Mutations in a nanobody designed against a Bacillus helix-turn-helix protein

The target was a helix-turn-helix domain-containing protein from Bacillus.

Target sequence: MKLTAEMLPLIRACRGLSQNEFADYSGIPQARLSDIETGKISISDYYSGKLFLAIGKLKFDEKELNHIAELTELKK

Starting nanobody, numbered sequentially along the chain: EVQLVESGGGQVETGGSLRLSCQASGSTFSTMWTAWFRQRPGKEREFVATIFTSGRLITYGSSVKGRFTISRDNAKSTVYLQMNSLKPEDTAVYYCYASDRIPESWGQGTQVTVSS

Predicted structure:
């Protein structure tokens, strides 16, 4: 599965983080995270790296990430 | 604690190939999703590829898609990165990364140098 913009609100919600808190945690400027989540910009290799590192620090495992990805498919 | 050891780095000419290996020791490798990152000279670390425990969930960075292949062998606790069609801009230190509910781990890095 690919890390998608639609997954990000669910990822941060699973750990009780607001967009601002997740932006601070990941080291992504909040405005850029908002642009990613709304589809104004795509996720670059640089931001994919920051996002995967944040996911690792937040202790997500594969089952959690799979469930989040499946939920984004159901919201079509 | 999980320790990750990279190997397979080196110098290769443009268009060449290298295969990196990352051997995990310690806890439950089979439950960990793993990734390769790289740090090019003067740049921050960037994403290269991930592979999840099932081996069916694979993601590549846009700059390496179609040229690099990530794979894993859970019996050997090893992750591989096959790098083909190498370019000078692939020159970097390549880091193995692993995580799940257990504290994340990084390898020490292996240097890849692609000469023009």
């Amino acid at each position: 599965m690919k890390l998608t913009a639609e997954m990000l609100p669910l990822i941060r919600a699973c750990r009780g983080l607001s967009q601002n808190e997740f932006a601070d945690y990941s080291g992504i400027p909040q405005a850029r995270l908002s642009d990613i989540e709304t589809g104004k910009i795509s996720i670059s290799d640089y931001y994919s790296g920051k996002l995967f590192l944040a996911i690792g620090k937040l202790k997500f495992d594969e089952k959690e990430l799979n469930h989040i990805a499946e939920l984004t498919e159901l919201k079509k | 604690e999980v320790q990750l050891v990279e190997s397979g780095g080196g110098q290769v000419e443009t268009g060449g190939s290298l295969r990196l290996s990352c051997q995990a020791s310690g806890s439950t490798f089979s439950t960990m999703w793993t990734a390769w990152f790289r740090q090019r000279p003067g740049k921050e670390r960037e994403f290269v590829a991930t592979i999840f425990t099932s081996g069916r969930l694979i993601t590549y960075g846009s700059s390496v898609k179609g040229r690099f292949t990530i794979s894993r062998d859970n019996a050997k606790s090893t992750v591989y990165l096959q790098m083909n069609s190498l370019k000078p801009e692939d020159t970097a230190v390549y880091y193995c990364y692993a995580s799940d509910r257990i504290p994340e781990s990084w390898g020490q890095g292996t240097q890849v140098t692609v000469s023009s």

All structures and binding effects described here were predicted by a model, and none is an experimental finding.

1. The nanobody mutations p.Ile58Gly in CDR2 and p.Ser99Gly in CDR3 left predicted affinity about level. The original residues had only grazed target Met1 and Gly56, respectively. The mutant could not be placed reliably, so contacts did not explain the result, and the starting sequence remained the working design.

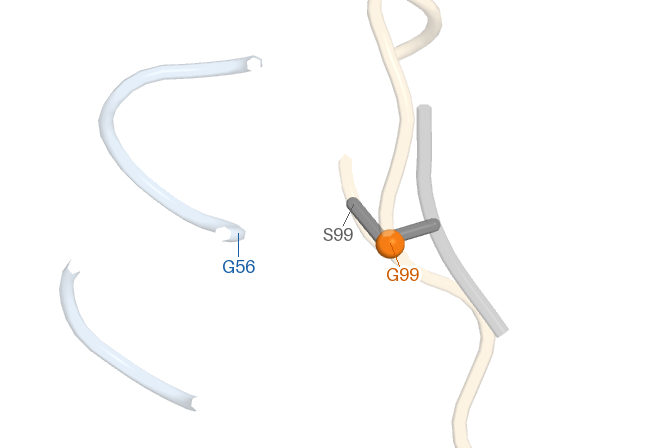
The p.Ser99Gly site with target Gly56, showing the old side chain in gray, the new residue in orange and the target in blue. These views use one predicted model apiece and draw its polar contacts as dashes; the text counts only contacts that most of the models share.

2. Predicted affinity rose with p.Leu57Asn in CDR2 and p.Pro103Glu in CDR3. Leu57 had rested against target Met1 and Glu62; Asn57 kept the Met1 contact and hydrogen-bonded to Glu62 and Asn66, suggesting that an amide suited this polar helical surface. Binder Glu103 only brushed target Lys59. Both mutations were carried forward.

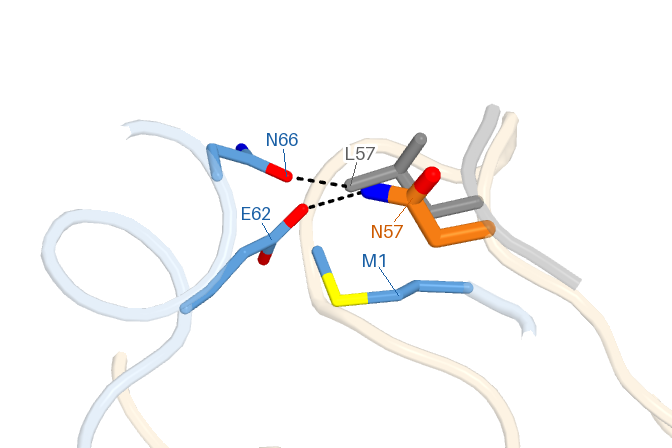
The p.Leu57Asn site with target Met1, Glu62 and Asn66.

3. Adding p.Thr53Pro in CDR2 and p.Asp100Asn in CDR3 raised predicted affinity, and both were retained. Pro53 replaced threonine's hydrogen bonds to target Glu62 with packing, while binder Asn57 gained a bond to the target Met1 backbone. Proline may have stiffened the loop, and Asn100 removed a negative charge near target Asp61; either could have helped.

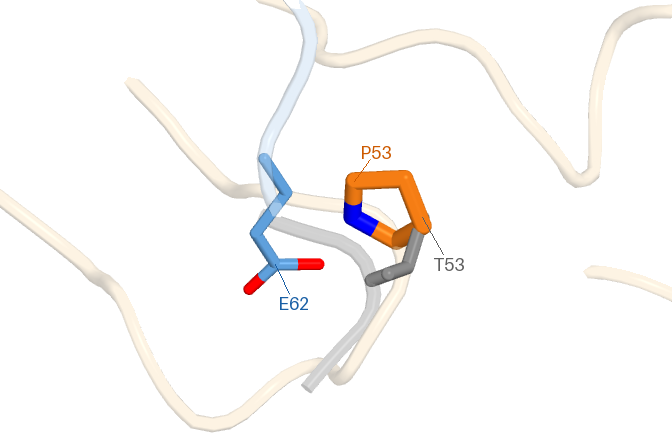
Close-up of p.Thr53Pro with target Glu62.

4. With p.Trp33Tyr in CDR1 and p.Arg101Trp in CDR3, predicted affinity fell sharply. Trp33 had covered target Phe52, Ile55 and Gly56 and hydrogen-bonded to the Phe60 backbone, whereas the smaller tyrosine engaged only Phe52. Trp101 contacted target Lys59 but gave up arginine's salt bridge to Glu64 and packing against Asp61. Neither mutation was kept.

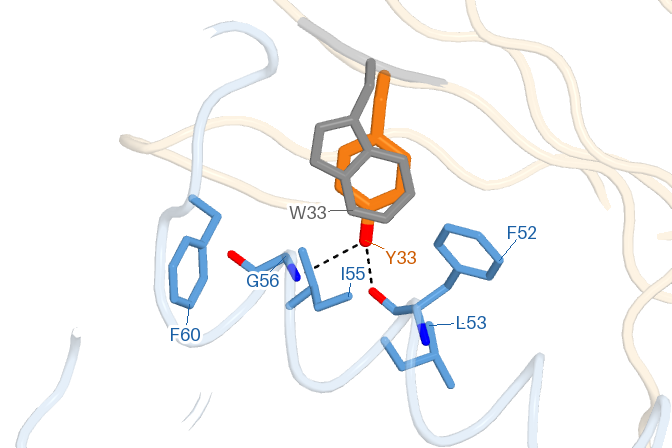
The p.Trp33Tyr site with target Phe52, Ile55, Gly56 and Phe60.

5. The CDR3 pair p.Ile102Val and p.Glu104Leu made little difference to predicted affinity and was not adopted. Binder residue 102 still skimmed target Lys59, and residue 104 lay against target Lys57 whether acidic or hydrophobic, suggesting that its charge mattered little.

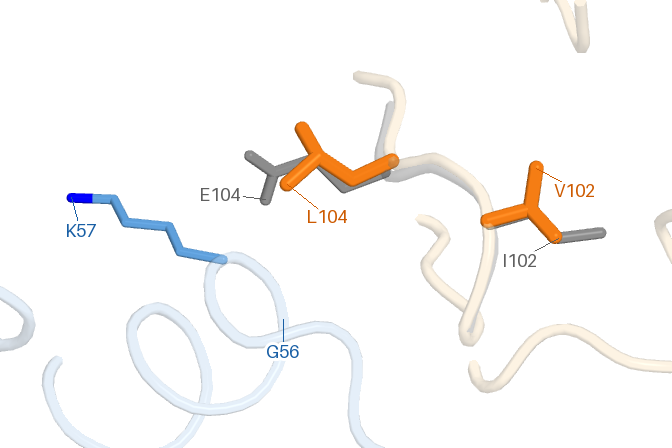
Close-up of p.Glu104Leu and p.Ile102Val with target Gly56 and Lys57.

6. Predicted affinity held steady with p.Arg101Lys and p.Glu103Ile in CDR3. Like arginine, Lys101 leaned on target Asp61 and formed a salt bridge with Glu64, close to the like-charged Arg15. Binder residue 103 remained peripheral. The working design was unchanged.

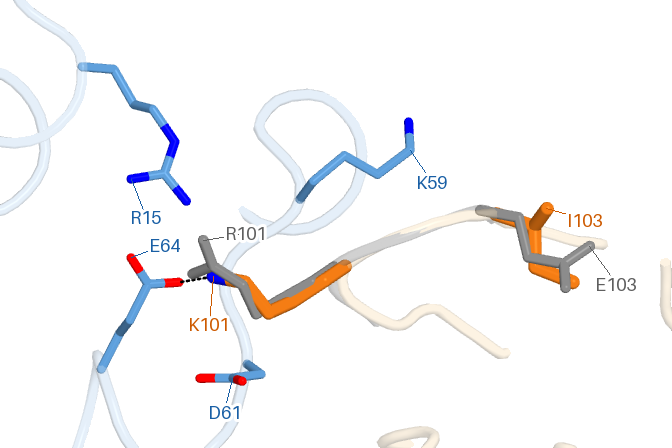
Close-up of p.Arg101Lys and p.Glu103Ile with target Arg15, Lys59, Asp61 and Glu64.

7. The CDR2 mutant carrying p.Phe52Lys and p.Pro53Arg showed a large fall in predicted affinity and was discarded. Binder Phe52 had nestled among target Met1, Phe52, Glu62 and Leu65, with Pro53 against Glu62. No dependable arrangement emerged for the mutant, but two flexible, charged side chains plausibly suited this largely hydrophobic patch poorly.

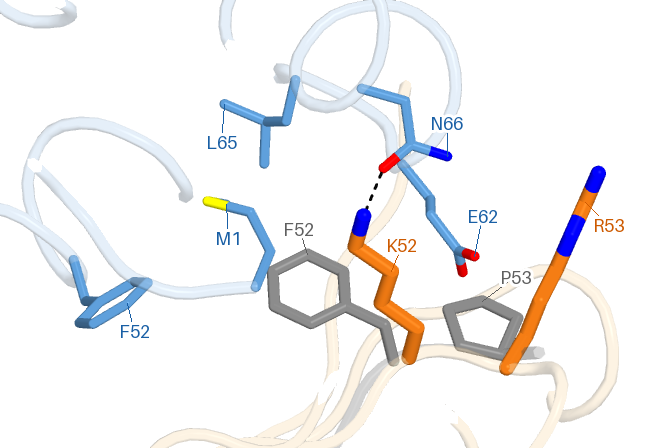
Close-up of p.Phe52Lys and p.Pro53Arg with target Met1, Phe52, Glu62 and Leu65.

8. Combining p.Ser54Lys in CDR2 with p.Tyr97Ser in CDR3 lowered predicted affinity steeply. Ser54 had hydrogen-bonded to target Glu62 through both backbone and side chain; lysine scarcely reached it despite the complementary charge. Ser97 lost tyrosine's packing against target Leu53, probably because it was too short. The pair was dropped.

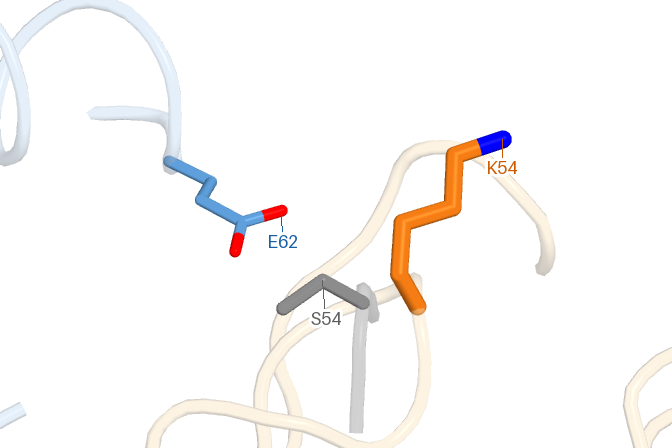
The p.Ser54Lys site with target Glu62.

9. A large fall in predicted affinity followed p.Ser54Leu and p.Ile58Leu in CDR2 together with p.Asn100Gln in CDR3, and none was kept. The mutant's placement was uncertain. Binder residues 58 and 100 had made only glancing contacts, so loss of the serine hydroxyl that bonded to target Glu62 was a likely, though unisolated, cause.

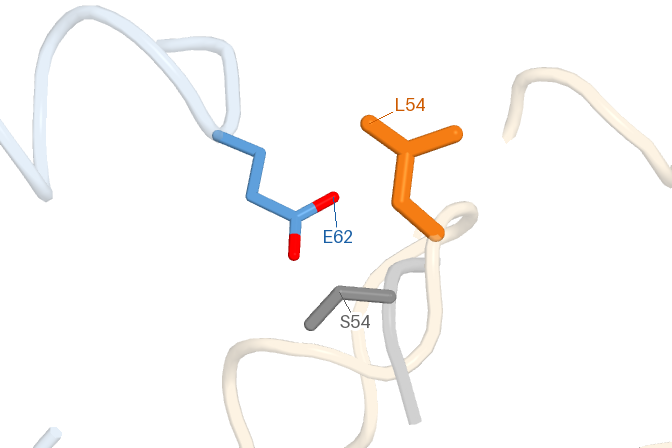
Close-up of p.Ser54Leu with target Glu62.

10. Predicted affinity fell far below that of the working design with p.Asn57Tyr in CDR2 and p.Tyr97Glu in CDR3. The complex could not be modelled with confidence. The mutations removed an amide that had bonded to target Met1 and Glu62 and put a charge where a ring had met target Leu53, both plausible costs. The mutant was set aside.

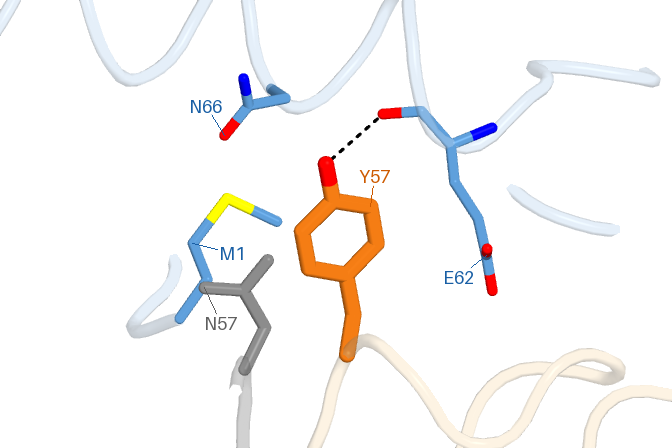
The p.Asn57Tyr site with target Met1, Glu62 and Asn66.

11. The CDR2 mutations p.Phe52Met and p.Ile58Leu left predicted affinity essentially unchanged and were not retained. Met52 kept contact with target Met1 and Glu62 but lost target Phe52 and Leu65, while Leu58 stayed marginal. New hydrogen bonds, including one from binder Thr59 to the target Lys2 backbone, may have compensated.

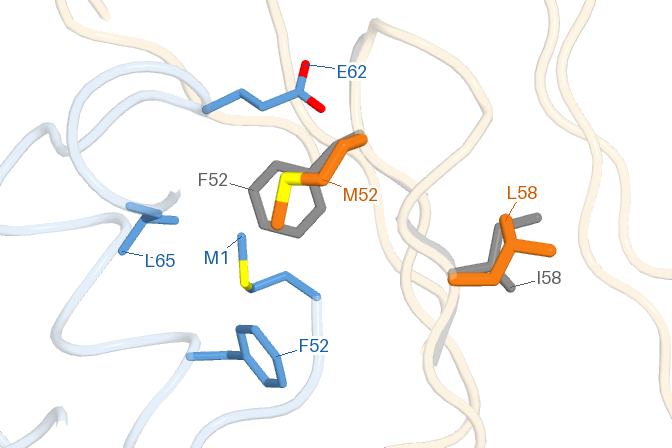
Close-up of p.Phe52Met and p.Ile58Leu with target Met1, Phe52, Glu62 and Leu65.

12. Pairing p.Ser54Gln in CDR2 with p.Tyr97Leu in CDR3 made predicted affinity fall heavily, and the working design stood. The model gave no trustworthy binding geometry. Glutamine may have been too long to reproduce serine's bonds to target Glu62, and leucine may have been a poor substitute for a ring against target Leu53.

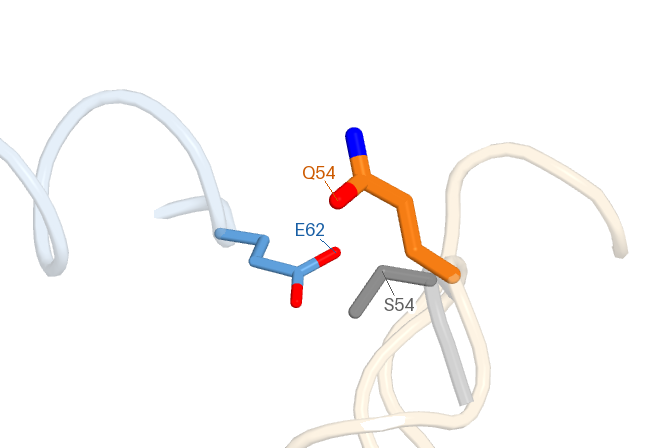
The p.Ser54Gln site with target Glu62, with the mutant laid onto the earlier design's pose.

13. With p.Arg56Ile in CDR2 and p.Tyr97Phe and p.Arg101Lys in CDR3, predicted affinity rose. Phe97 preserved ring packing against target Leu53 without a hydroxyl. Lys101 kept the salt bridge to target Glu64 and added a hydrogen bond to the Lys59 backbone, although the same mutation had brought no gain in mutant 6. Binder residue 56 had no stable target contact in either form. Credit could not be apportioned, and all three entered the working design.

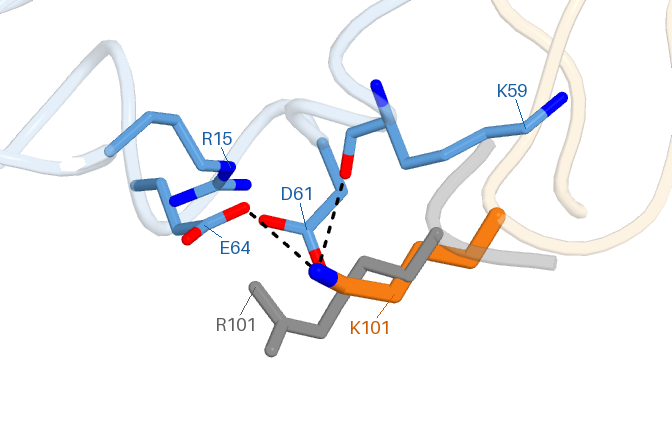
The p.Arg101Lys site with target Arg15, Lys59, Asp61 and Glu64.

14. Introducing p.Thr50Phe in CDR2 and p.Phe97Trp in CDR3 sharply lowered predicted affinity. The larger residues still met target Phe52 and Leu53, respectively, and binder Trp33 gained packing. However, binder Asn57 and Thr59 lost their respective hydrogen bonds to target Asn66 and Met1, suggesting that the added bulk displaced CDR2. Both mutations were rejected.

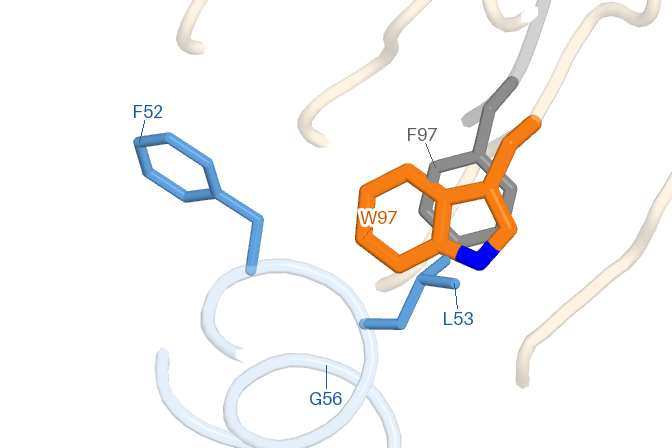
Close-up of p.Phe97Trp with target Phe52, Leu53 and Gly56.

15. Predicted affinity fell with p.Trp33Asn in CDR1 and p.Ser54Thr in CDR2, which were not kept. Thr54 preserved the hydrogen bonds to target Glu62, and Asn33 touched target Phe52 and bonded to the Phe60 backbone. Packing around target Phe52 shifted away from binder Phe47 to other residues, perhaps reflecting loss of the broad indole ring, but the contacts gave no clear cause.

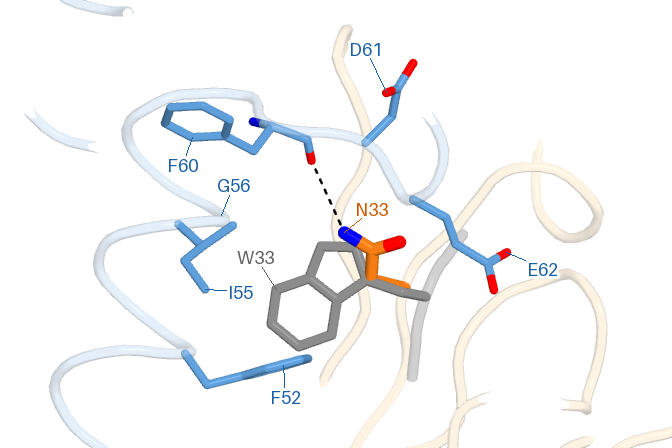
The p.Trp33Asn site with target Phe52, Ile55, Gly56 and Phe60.

16. The reversions p.Asn57Leu in CDR2 and p.Lys101Arg in CDR3 produced a steep fall in predicted affinity. Leu57 lay against target Met1, Glu62 and Asn66 but could not replace asparagine's hydrogen bonds to them. Arg101 retained the salt bridge to target Glu64 while losing its packing against Asp61. The result was consistent with mutant 2, and the working design was kept.

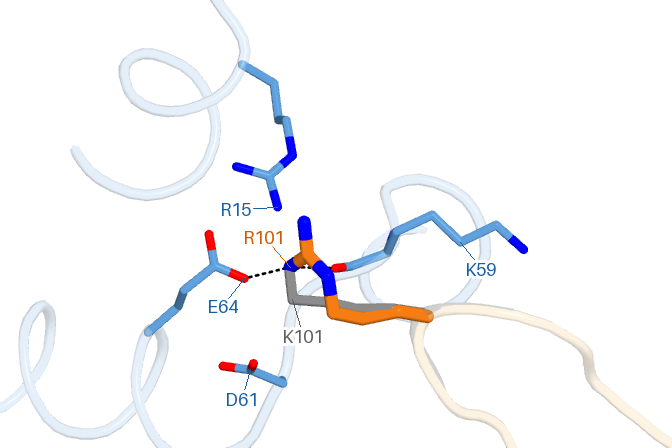
Close-up of p.Lys101Arg with target Arg15, Lys59, Asp61 and Glu64.

17. When p.Trp33Phe in CDR1 accompanied p.Lys101Arg in CDR3, predicted affinity fell. Phe33 contacted target Gly56 instead of Phe52, and Arg101 kept the salt bridge but lacked the hydrogen bond to the target Lys59 backbone. Either loss could have contributed, and neither mutation was adopted.

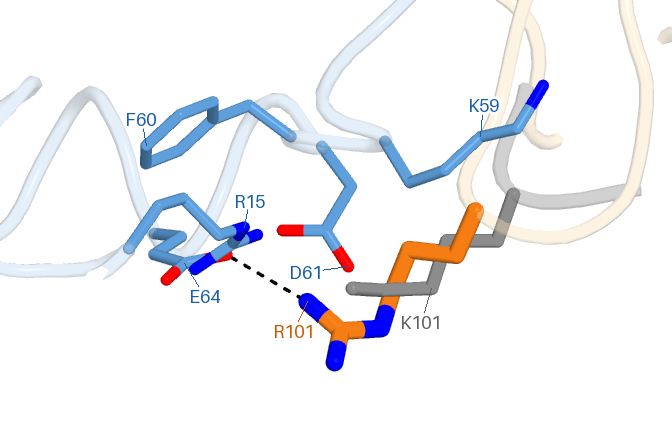
The p.Lys101Arg site with target Arg15, Lys59, Phe60, Asp61 and Glu64.

Mutant 13 was the best design overall, carrying p.Thr53Pro, p.Arg56Ile, p.Leu57Asn, p.Tyr97Phe, p.Asp100Asn, p.Arg101Lys and p.Pro103Glu. Its predicted affinity was far above that of the starting nanobody, and its interface was modelled with moderate confidence.

Final sequence: EVQLVESGGGQVETGGSLRLSCQASGSTFSTMWTAWFRQRPGKEREFVATIFPSGINITYGSSVKGRFTISRDNAKSTVYLQMNSLKPEDTAVYYCFASNKIEESWGQGTQVTVSS

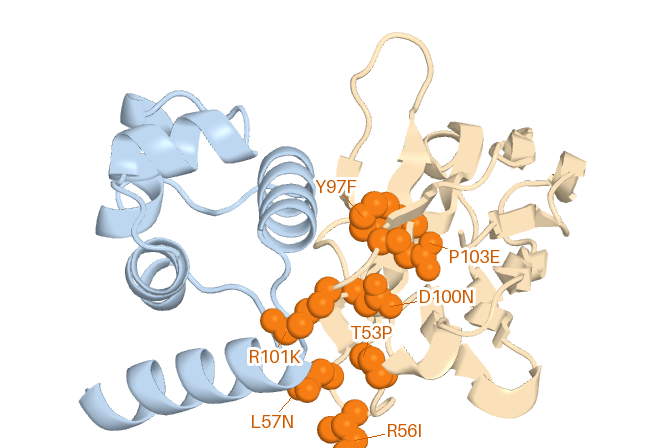
The whole final complex, with the target in pale blue, the binder in pale orange and side chains that differ from the start as orange spheres.

The predictions favored a binder that covered the target's hydrophobic helical face with aromatic residues: Trp33 and Phe47 against target Phe52, and Phe37, Phe97 and Trp106 against target Leu53. Binder position 52 suited a hydrophobic side chain, either phenylalanine or methionine. Around target Glu62, they favored compact hydrogen-bonding residues, Ser54 and Asn57, alongside Pro53. A positive residue at binder position 101, lysine in the best design, paired with target Glu64. Framework hydrogen bonds from Glu44 to target Tyr46, and from Ser62 and Ser63 to target Asp45, were present but never tested.

Because every mutant combined mutations, these preferences remained inferences. On the binder, the predictions argued against shrinking Trp33, placing positive charges at 52 and 53, lengthening residue 54, replacing the amide at 57, removing the ring at 97, or enlarging 50 and 97 together. Positions 102 to 104 appeared tolerant of the substitutions tried.